A binder for this site on a bacterial DUF1844 domain-containing protein faces a mixed chemical problem. The surface is mostly helical, with tyrosine, methionine and valine lying among acidic and basic side chains. An antibody Fv has to cover the nonpolar groups while leaving the charged ones with water or a polar partner.

Target sequence: MTTDKRQDKDCDCAPGMIKKDGKCVMPEVSFASFFMALNTSAFYHLGEIADPVSGKTHKDPLMAKHTIDTMAMLQEKTRGNVSAEEAELIENSIYDLKMRYVKLTSEPE

Starting Fv: VH: QVQLVQSGAEVKKPGASVKVSCKAFGYTFTGYYIHWVRQAPGQGLEWVGWINPSTGATNYAQKFQGRVTMTRDTSISTAYMELSRLRSDDTAVYYCAREDNITLYLDIWGQGTMVTVSS VL: DIQMTQSPSSVSASVGDRVTIACRASESGDIIVNWYQQRPGKAPQLLIYADRNLHSGVPSRFSGSGSGTDFTLTINSLQPEDFATYYCQQIHGPTWTFGGGTKLEIK

Structure prediction before any mutation:
């Protein structure tokens, strides 16, 4: 949550919003944007992106696997109800995450 | 009991197409990618591509792009590979193989299908 | 496509010898390398997955190592059953690529 943005005059949008035609709006809801939020969560658990508060990375292989499994479940439940572009994005994202998970859990200490 | 059983040997002329089948037993077919790998007589292994049986998504090696089509029929737990515009250098044993769903490797291989292309 | 250069193409060795087989990926990046053994007339069998992990039932005389673009399979004390052809196999993104193979023969 941002501070009072009216007092800063140049007013950037609150976190999670985008500027469109001079107004702050929420991003369009789409299956792709929701799915990419899950992808980002998996990246966080894999240690690929840092915690925005602490600036540190951490690795949680159990949560990474759980997130990947959730994405795979959603892929199955939406079979036949996504665009070709969405299907490709989903397939490639899950496969990439599996590769990263295997590298993480197979590393020597 | 987990196994992949492939269709029998094929003899084809140049320019024809061949469709090899790979039937899965003893596991949930849609839970594992199926790969196709070929081996010409006396030669090494060559990856052809994979299919995700759940979604039908495919990825082909560049060499086969435009000539190979991988499909599946989930109602009978069977994957297919069709190779068109056959040439004599497509003569090979064609294997199907299952990708492990956690640790990306090929853990179960079919018995292989010999495809002979001769005039 | 990404290439996987495997060397040597053949090696002659005696029972008890130590043999090292190398593979080099043509591009850097996050890749996974698996190793397979193939006996004549048989389908390949997995030996090593994800660079260095022994598959279930594989003897400890086999080991894998490497990172980046350079990977090796080592057999520390050859046994008669080890005379076969060995393949490395790379995964880079959704694409899989086999090395050209190394035929291990009895000297």
């Amino acid at each position: 949550m941002t501070t009072d943005k009216r007092q800063d005059k140049d007013c950037d949008c609150a976190p999670g919003m985008i500027k469109k035609d001079g107004k702050c709006v929420m991003p369009e809801v789409s299956f792709a944007s929701f799915f990419m939020a899950l992808n980002t969560s998996a990246f966080y658990h894999l240690g690929e992106i840092a915690d925005p508060v602490s600036g540190k990375t951490h690795k949680d292989p159990l949560m990474a696997k759980h997130t990947i499994d959730t994405m795979a479940m959603l892929q199955e439940k939406t079979r036949g109800n996504v665009s070709a572009e969405e299907a490709e994005l989903i397939e490639n994202s899950i496969y990439d995450l599996k590769m990263r998970y295997v590298k993480l859990t197979s590393e020597p200490e | 009991q987990v196994q992949l059983v492939q269709s029998g040997a094929e003899v084809k002329k140049p320019g024809a197409s061949v469709k090899v089948s790979c039937k899965a037993f003893g596991y949930t077919f849609t839970g594992y990618y199926i790969h196709w790998v070929r081996q010409a007589p006396g030669q090494g292994l060559e990856w052809v591509g994979w299919i995700n049986p759940s979604t039908g998504a495919t990825n082909y090696a560049q060499k086969f792009q435009g000539r190979v089509t991988m499909t599946r029929d989930t109602s009978i737990s069977t994957a297919y590979m069709e190779l068109s515009r056959l040439r004599s250098d497509d003569t090979a044993v064609y294997y199907c193989a299952r990708e492990d769903n956690i640790t990306l490797y090929l853990d179960i291989w079919g018995q292989g299908t010999m495809v002979t292309v001769s005039s | 496509d990404i290439q996987m250069t495997q060397s040597p193409s053949s090696v002659s060795a005696s029972v008890g010898d130590r043999v090292t087989i190398a593979c080099r990926a043509s591009e850097s990046g996050d890749i996974i390398v698996n190793w397979y053994q193939q006996r004549p007339g048989k389908a390949p069998q997995l030996l090593i997955y994800a660079d260095r992990n022994l598959h279930s039932g594989v003897p400890s005389r086999f080991s894998g190592s490497g990172s980046g673009t350079d990977f090796t399979l080592t057999i520390n004390s050859l046994q008669p059953e080890d005379f076969a052809t060995y393949y490395c196999q790379q995964i880079h993104g959704p694409t899989w690529t086999f090395g050209g193979g190394t035929k291990l023969e009895i000297k």

All structures and binding outcomes here are computed predictions, and none comes from an assay. Binder residues are marked VH or VL and numbered sequentially along each chain, not by an antibody scheme. Each mutant is made from, and compared with, the working design, meaning the best so far.

What happens with tyrosine in place of VH Trp50, in CDR-H2?

Prediction: Binding is expected to stay about the same, so tryptophan remains. The indole rests against target Glu91, whereas the smaller phenol meets target Tyr95. One contact seems to compensate for the other.

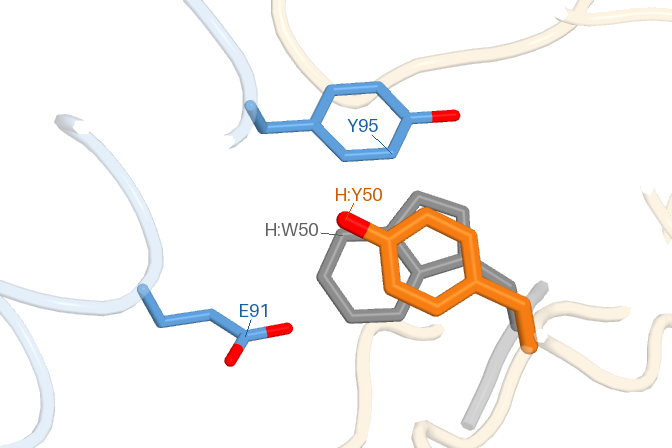
Tyrosine in place of VH Trp50 near target Glu91 and Tyr95, with the old side chain gray, the new one orange and target residues blue. The close-ups each come from a single predicted structure, whose polar contacts are dashed; only those that persist from model to model count as bonds in the text.

What about isoleucine in place of VH Thr55, in CDR-H2, together with tyrosine in place of VL Trp96, in CDR-L3?

Prediction: The pair is predicted to improve binding, and both mutations enter the working design. VH Ile55 gives up threonine's hydrogen bond to target Glu91 but extends its packing from target Gln75 to Glu76 and Arg79, whose carbon stems can suit a nonpolar neighbour. VL Tyr96 keeps the hydrogen bond to target Tyr95 and also packs against it. Contacts shift elsewhere too, and neither mutation can be credited alone.

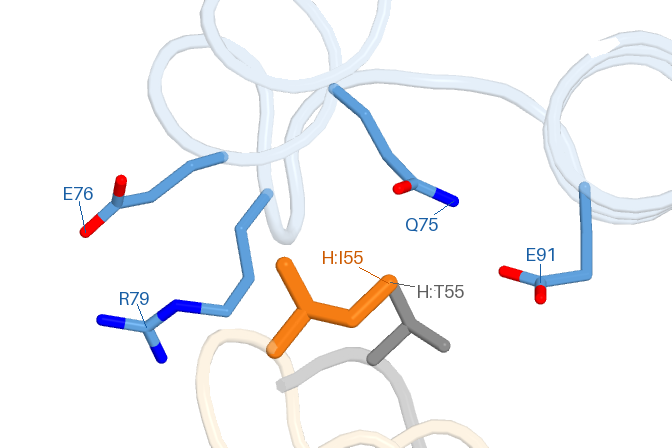
Isoleucine in place of VH Thr55, with target Gln75, Glu76, Arg79 and Glu91.

How does tryptophan in place of VH Tyr33, in CDR-H1, fare?

Prediction: This mutant is far less likely to bind, by the model. The tyrosine hydrogen-bonds to target Glu91 and lies against both Glu91 and Tyr95. The mutant cannot be placed reliably on the target, perhaps because the indole is bulkier and lacks the hydroxyl.

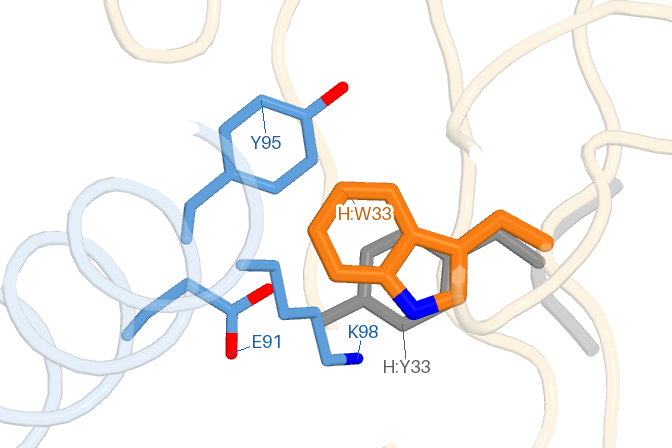
Tryptophan in place of VH Tyr33, with target Glu91, Tyr95 and Lys98.

What does tyrosine in place of VH Ala57, in CDR-H2, do?

Prediction: The mutant is predicted to bind more tightly and becomes the working design. Alanine only grazes target Glu91, while tyrosine reaches across both Ala87 and Glu91. The ring probably covers helix surface that a methyl group leaves open.

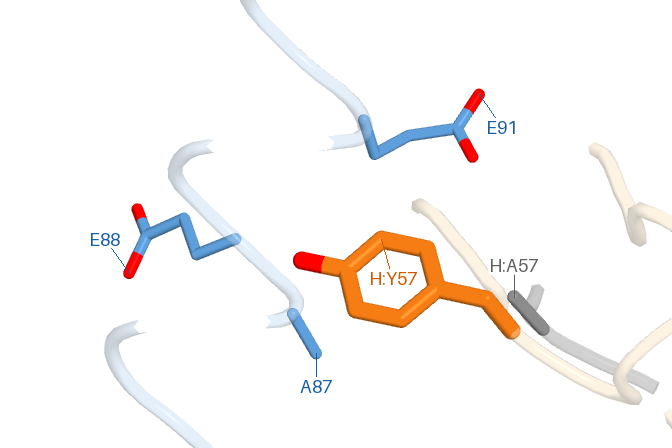
Tyrosine in place of VH Ala57, with target Ala87, Glu88 and Glu91.

What follows from leucine in place of VH Tyr33?

Prediction: Leucine is predicted to impair binding, so tyrosine stays. Packing against target Tyr95 survives, but both the hydrogen bond and the packing with target Glu91 go. That loss appears to outweigh a salt bridge gained between VL Asp51 and target Lys103.

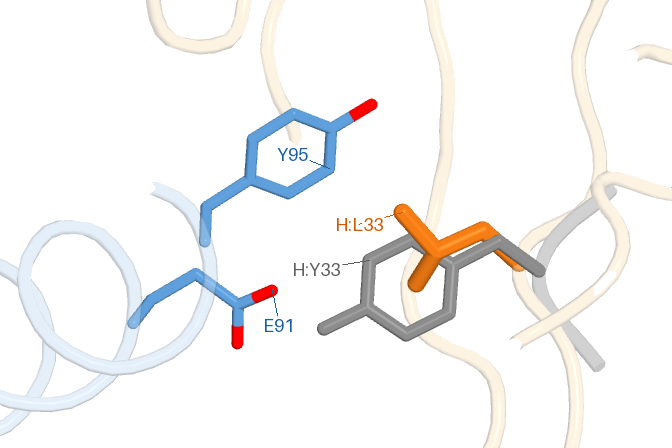
Leucine in place of VH Tyr33, with target Glu91 and Tyr95.

How does the interface respond to tyrosine in place of VH Leu104, in CDR-H3?

Prediction: Much weaker binding is predicted. Leucine nestles among target Lys98, Met99 and Val102, a largely aliphatic patch. No dependable arrangement emerges for the mutant, though a long, rigid ring with a polar tip may simply not fit there.

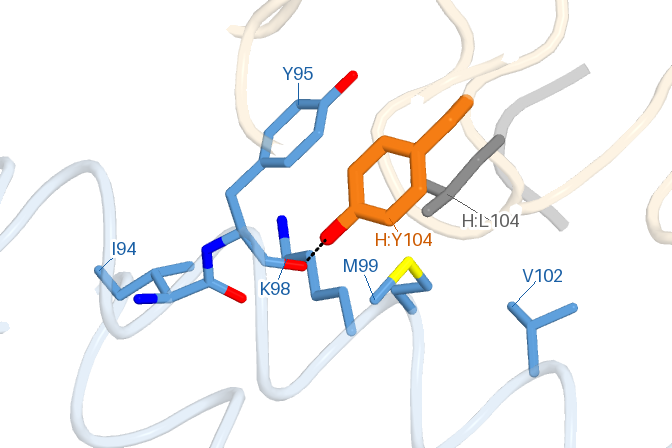
Tyrosine in place of VH Leu104, with target Ile94, Tyr95, Lys98, Met99 and Val102.

What about arginine in place of VH Ser54, in CDR-H2, plus aspartate in place of VH Leu104?

Prediction: By the model, this mutant is much less likely to bind. Its position on the target is uncertain. The serine lightly brushes target Glu76 and Arg79, while the leucine covers the patch around target Met99. Burying a carboxylate there would plausibly be costly, but the arginine may contribute too.

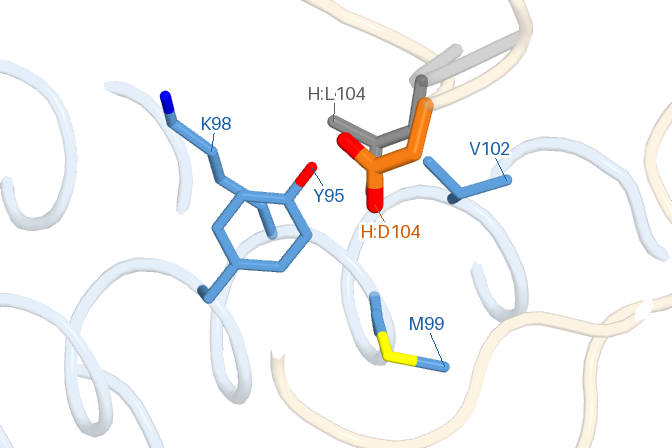
Aspartate in place of VH Leu104, laid onto the working design's pose, with target Tyr95, Lys98, Met99 and Val102.

What is the effect of leucine in place of VL Pro94, in CDR-L3?

Prediction: Predicted binding hardly changes, and proline is kept. Leucine preserves the contact with target Tyr95 and adds target Asn92, and VL Asp51 pairs with target Lys103. However, VH Trp50 loses its packing against target Tyr95, so the changes may cancel.

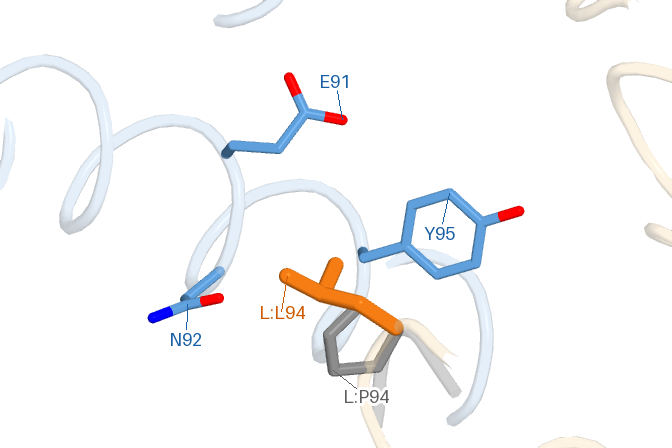
Leucine in place of VL Pro94, with target Glu91, Asn92 and Tyr95.

What happens with proline in place of VH Asn52, in CDR-H2?

Prediction: Proline is predicted to impair binding severely. Asparagine only skims target Gln75 and Glu91, and proline makes no lasting contact. VH Ile55 loses target Gln75 and VL Asp30 loses its salt bridge to target Arg100, although VH Ile102 gains target Tyr101. Proline's constrained backbone may reshape the loop and shift the Fv.

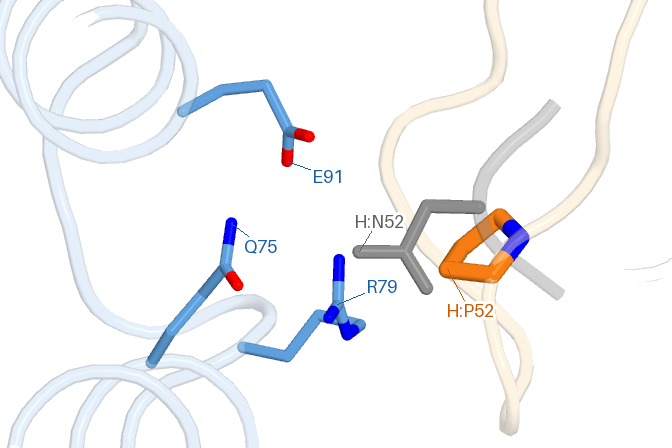
Proline in place of VH Asn52, with target Gln75, Arg79 and Glu91.

And proline in place of VH Ser54?

Prediction: This mutant is predicted to bind more weakly. Where serine makes only glancing contact, proline packs against target Glu76 and has a backbone hydrogen bond with target Arg79. These contacts do not explain the decline.

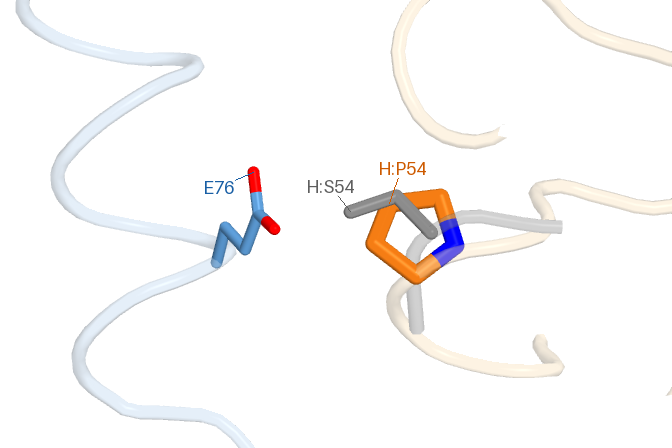
Proline in place of VH Ser54, with target Glu76.

How does isoleucine in place of VH Leu104 fare alongside arginine in place of VL Ile32, in CDR-L1?

Prediction: Binding becomes far less likely, by the model, and no trustworthy complex emerges. Both original residues cover target Met99 and Val102, with VL Ile32 also against target Lys103. Altered branching could spoil the fit, or arginine could bring unwelcome charge near that lysine; the effects cannot be separated.

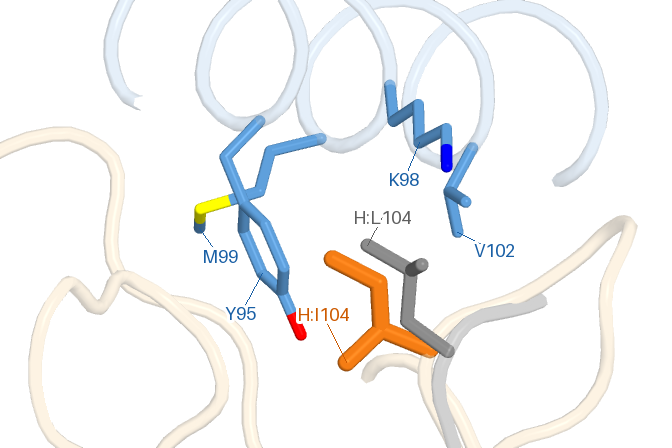
Isoleucine in place of VH Leu104, laid onto the working design's pose, with target Tyr95, Lys98, Met99 and Val102.

What about histidine in place of VL Tyr49, in the framework, with arginine in place of VL Tyr96?

Prediction: Together they are predicted to impair binding. VL His49 loses a faint contact with target Ser106. VL Arg96 still hydrogen-bonds to and packs against target Tyr95, but VH Trp50 and VL Pro94 no longer pack there. A looser enclosure of that ring may be the cost, though neither mutation is tested alone.

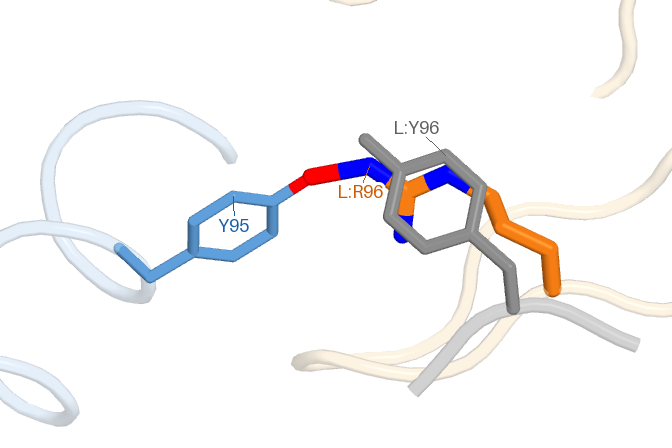
Arginine in place of VL Tyr96, with target Tyr95.

What does leucine in place of VL Ala50, in CDR-L2, do?

Prediction: The mutant is predicted to bind far more weakly. Alanine sits just at the edge of contact with target Val102 and Ser106. With leucine the binding geometry is unresolved, which may mean the gap is too narrow for a larger side chain.

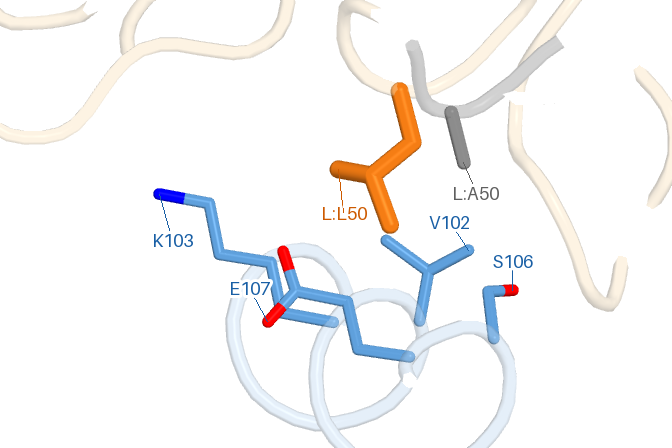
Leucine in place of VL Ala50, with target Val102, Lys103, Ser106 and Glu107.

What follows from glutamate in place of VH Tyr33 and leucine in place of VH Ile55?

Prediction: The model makes this pair much less likely to bind and cannot place it with confidence. VH Tyr33 normally hydrogen-bonds to target Glu91, and VH Ile55 lies against target Gln75 and Arg79. Repulsion between the two glutamates is a reasonable suspect, but the leucine's share is unknown.

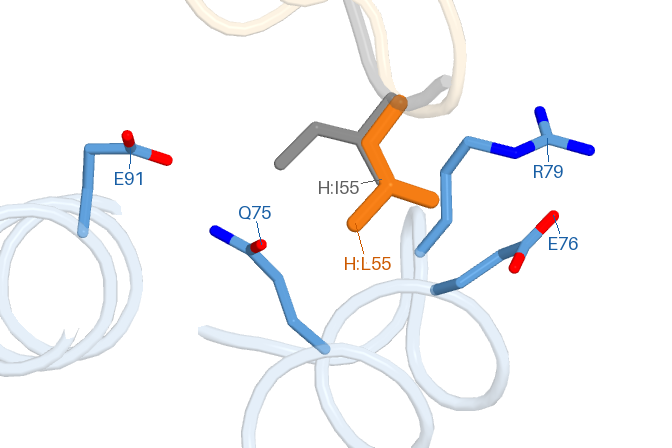
Leucine in place of VH Ile55, laid onto the working design's pose, with target Gln75, Glu76, Arg79 and Glu91.

What happens with glycine in place of VH His35, in CDR-H1, and tyrosine in place of VL Gly29, in CDR-L1?

Prediction: Weaker binding is predicted. The histidine just reaches target Tyr95, and neither new residue holds a contact. VL Tyr96 stops packing against target Tyr95, VH Leu104 shifts from target Val102 to Tyr95, and its CDR-H3 neighbours pick up target Tyr101 and Val102. The effect looks indirect and cannot be assigned to either mutation.

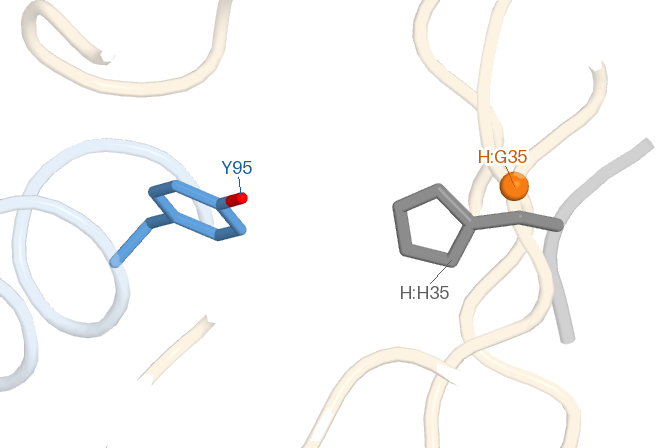
Glycine in place of VH His35, with target Tyr95.

How does glutamate in place of VH Trp50 fare?

Prediction: Glutamate is predicted to impair binding greatly. In the working design the indole lies against target Glu91 and Tyr95, whereas the mutant finds no convincing placement. A negative charge beside target Glu91 is the likely problem.

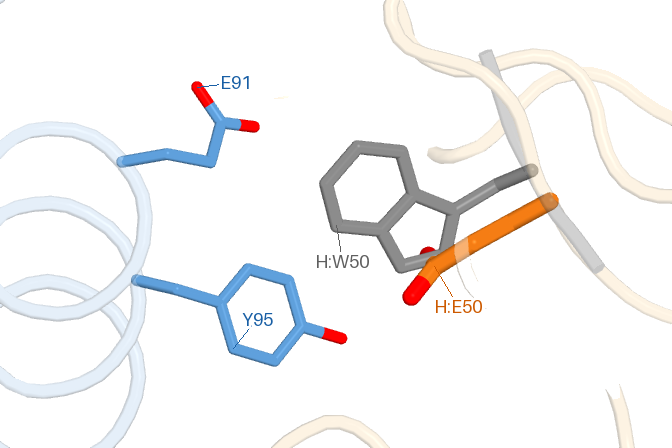
Glutamate in place of VH Trp50, with target Glu91 and Tyr95.

What is the effect of arginine in place of VH Tyr33?

Prediction: The mutant is less likely to bind, by the model. Arginine trades tyrosine's hydrogen bond and packing with target Glu91 for a salt bridge, and still meets target Tyr95. VH Trp50 and VL Pro94 lose their hold on that ring, although VH Leu104 gains one. Charge pairing apparently cannot replace the fit of the phenol.

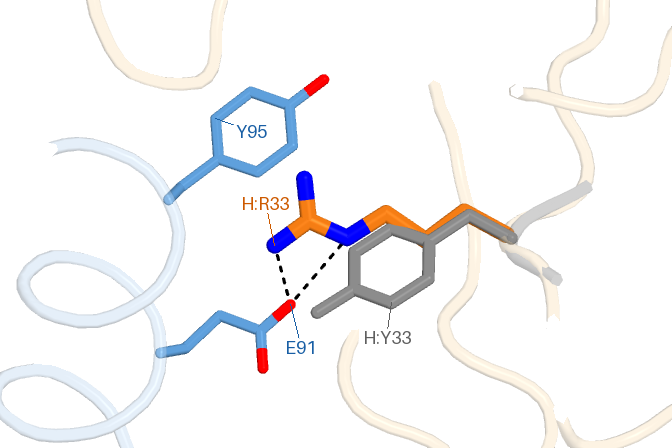
Arginine in place of VH Tyr33, with target Glu91 and Tyr95.

What does asparagine in place of VH Trp50 do?

Prediction: Asparagine is predicted to improve binding and joins the working design. It gives up the indole's packing against target Glu91 and Tyr95, only grazing the latter, but VH Asn59 gains a hydrogen bond to target Glu91. A small, neutral side chain may make room for that bond, which tryptophan and tyrosine do not, while avoiding glutamate's repulsion.

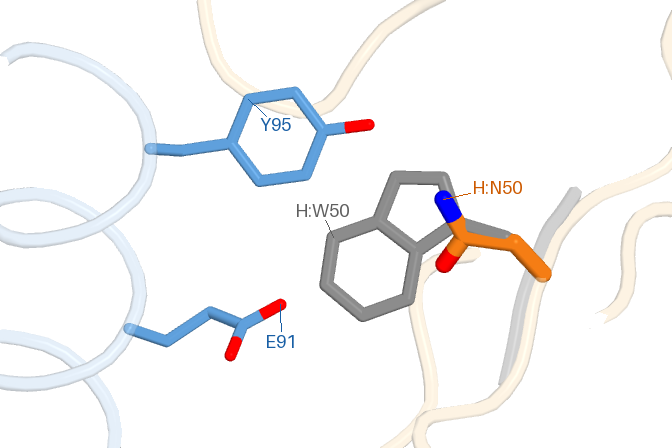
Asparagine in place of VH Trp50, with target Glu91 and Tyr95.

This last mutant is the best design overall. It carries asparagine in place of VH Trp50, isoleucine in place of VH Thr55, tyrosine in place of VH Ala57 and tyrosine in place of VL Trp96. It is predicted to bind much more tightly than the starting Fv, with moderate confidence in the modelled interface.

Final Fv: VH: QVQLVQSGAEVKKPGASVKVSCKAFGYTFTGYYIHWVRQAPGQGLEWVGNINPSIGYTNYAQKFQGRVTMTRDTSISTAYMELSRLRSDDTAVYYCAREDNITLYLDIWGQGTMVTVSS VL: DIQMTQSPSSVSASVGDRVTIACRASESGDIIVNWYQQRPGKAPQLLIYADRNLHSGVPSRFSGSGSGTDFTLTINSLQPEDFATYYCQQIHGPTYTFGGGTKLEIK

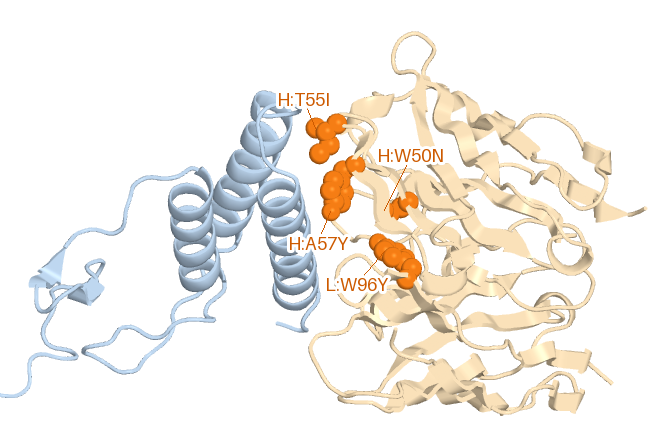
The whole final complex, with the target pale blue, the binder pale orange and the side chains that differ from the start as orange spheres.

The predictions favor a binder that meets target Glu91 with neutral hydrogen-bond donors, here VH Tyr33 and VH Asn59, with a small neutral residue nearby at VH position 50. Tyrosine outperforms every alternative tried at VH position 33, where it also helps VH Glu99 and VL Tyr96 surround target Tyr95. In CDR-H2, they favor a ring at VH position 57 over target Ala87 and Glu91. Isoleucine at VH position 55, along target Gln75, Glu76 and Arg79, is supported only in combination with VL Tyr96.

Over target Met99 and Val102, the predictions favor keeping the aliphatic VH Leu104 and VL Ile32, flanked by VL Asp30 and VL Asp51 pairing with target Arg100 and Lys103, respectively. They disfavor acidic residues near target Glu91, extra bulk at VH positions 33 and 104 or VL position 50, and proline at VH positions 52 and 54. Charge over the nonpolar patch also looks unfavorable, though that evidence comes only from paired mutations.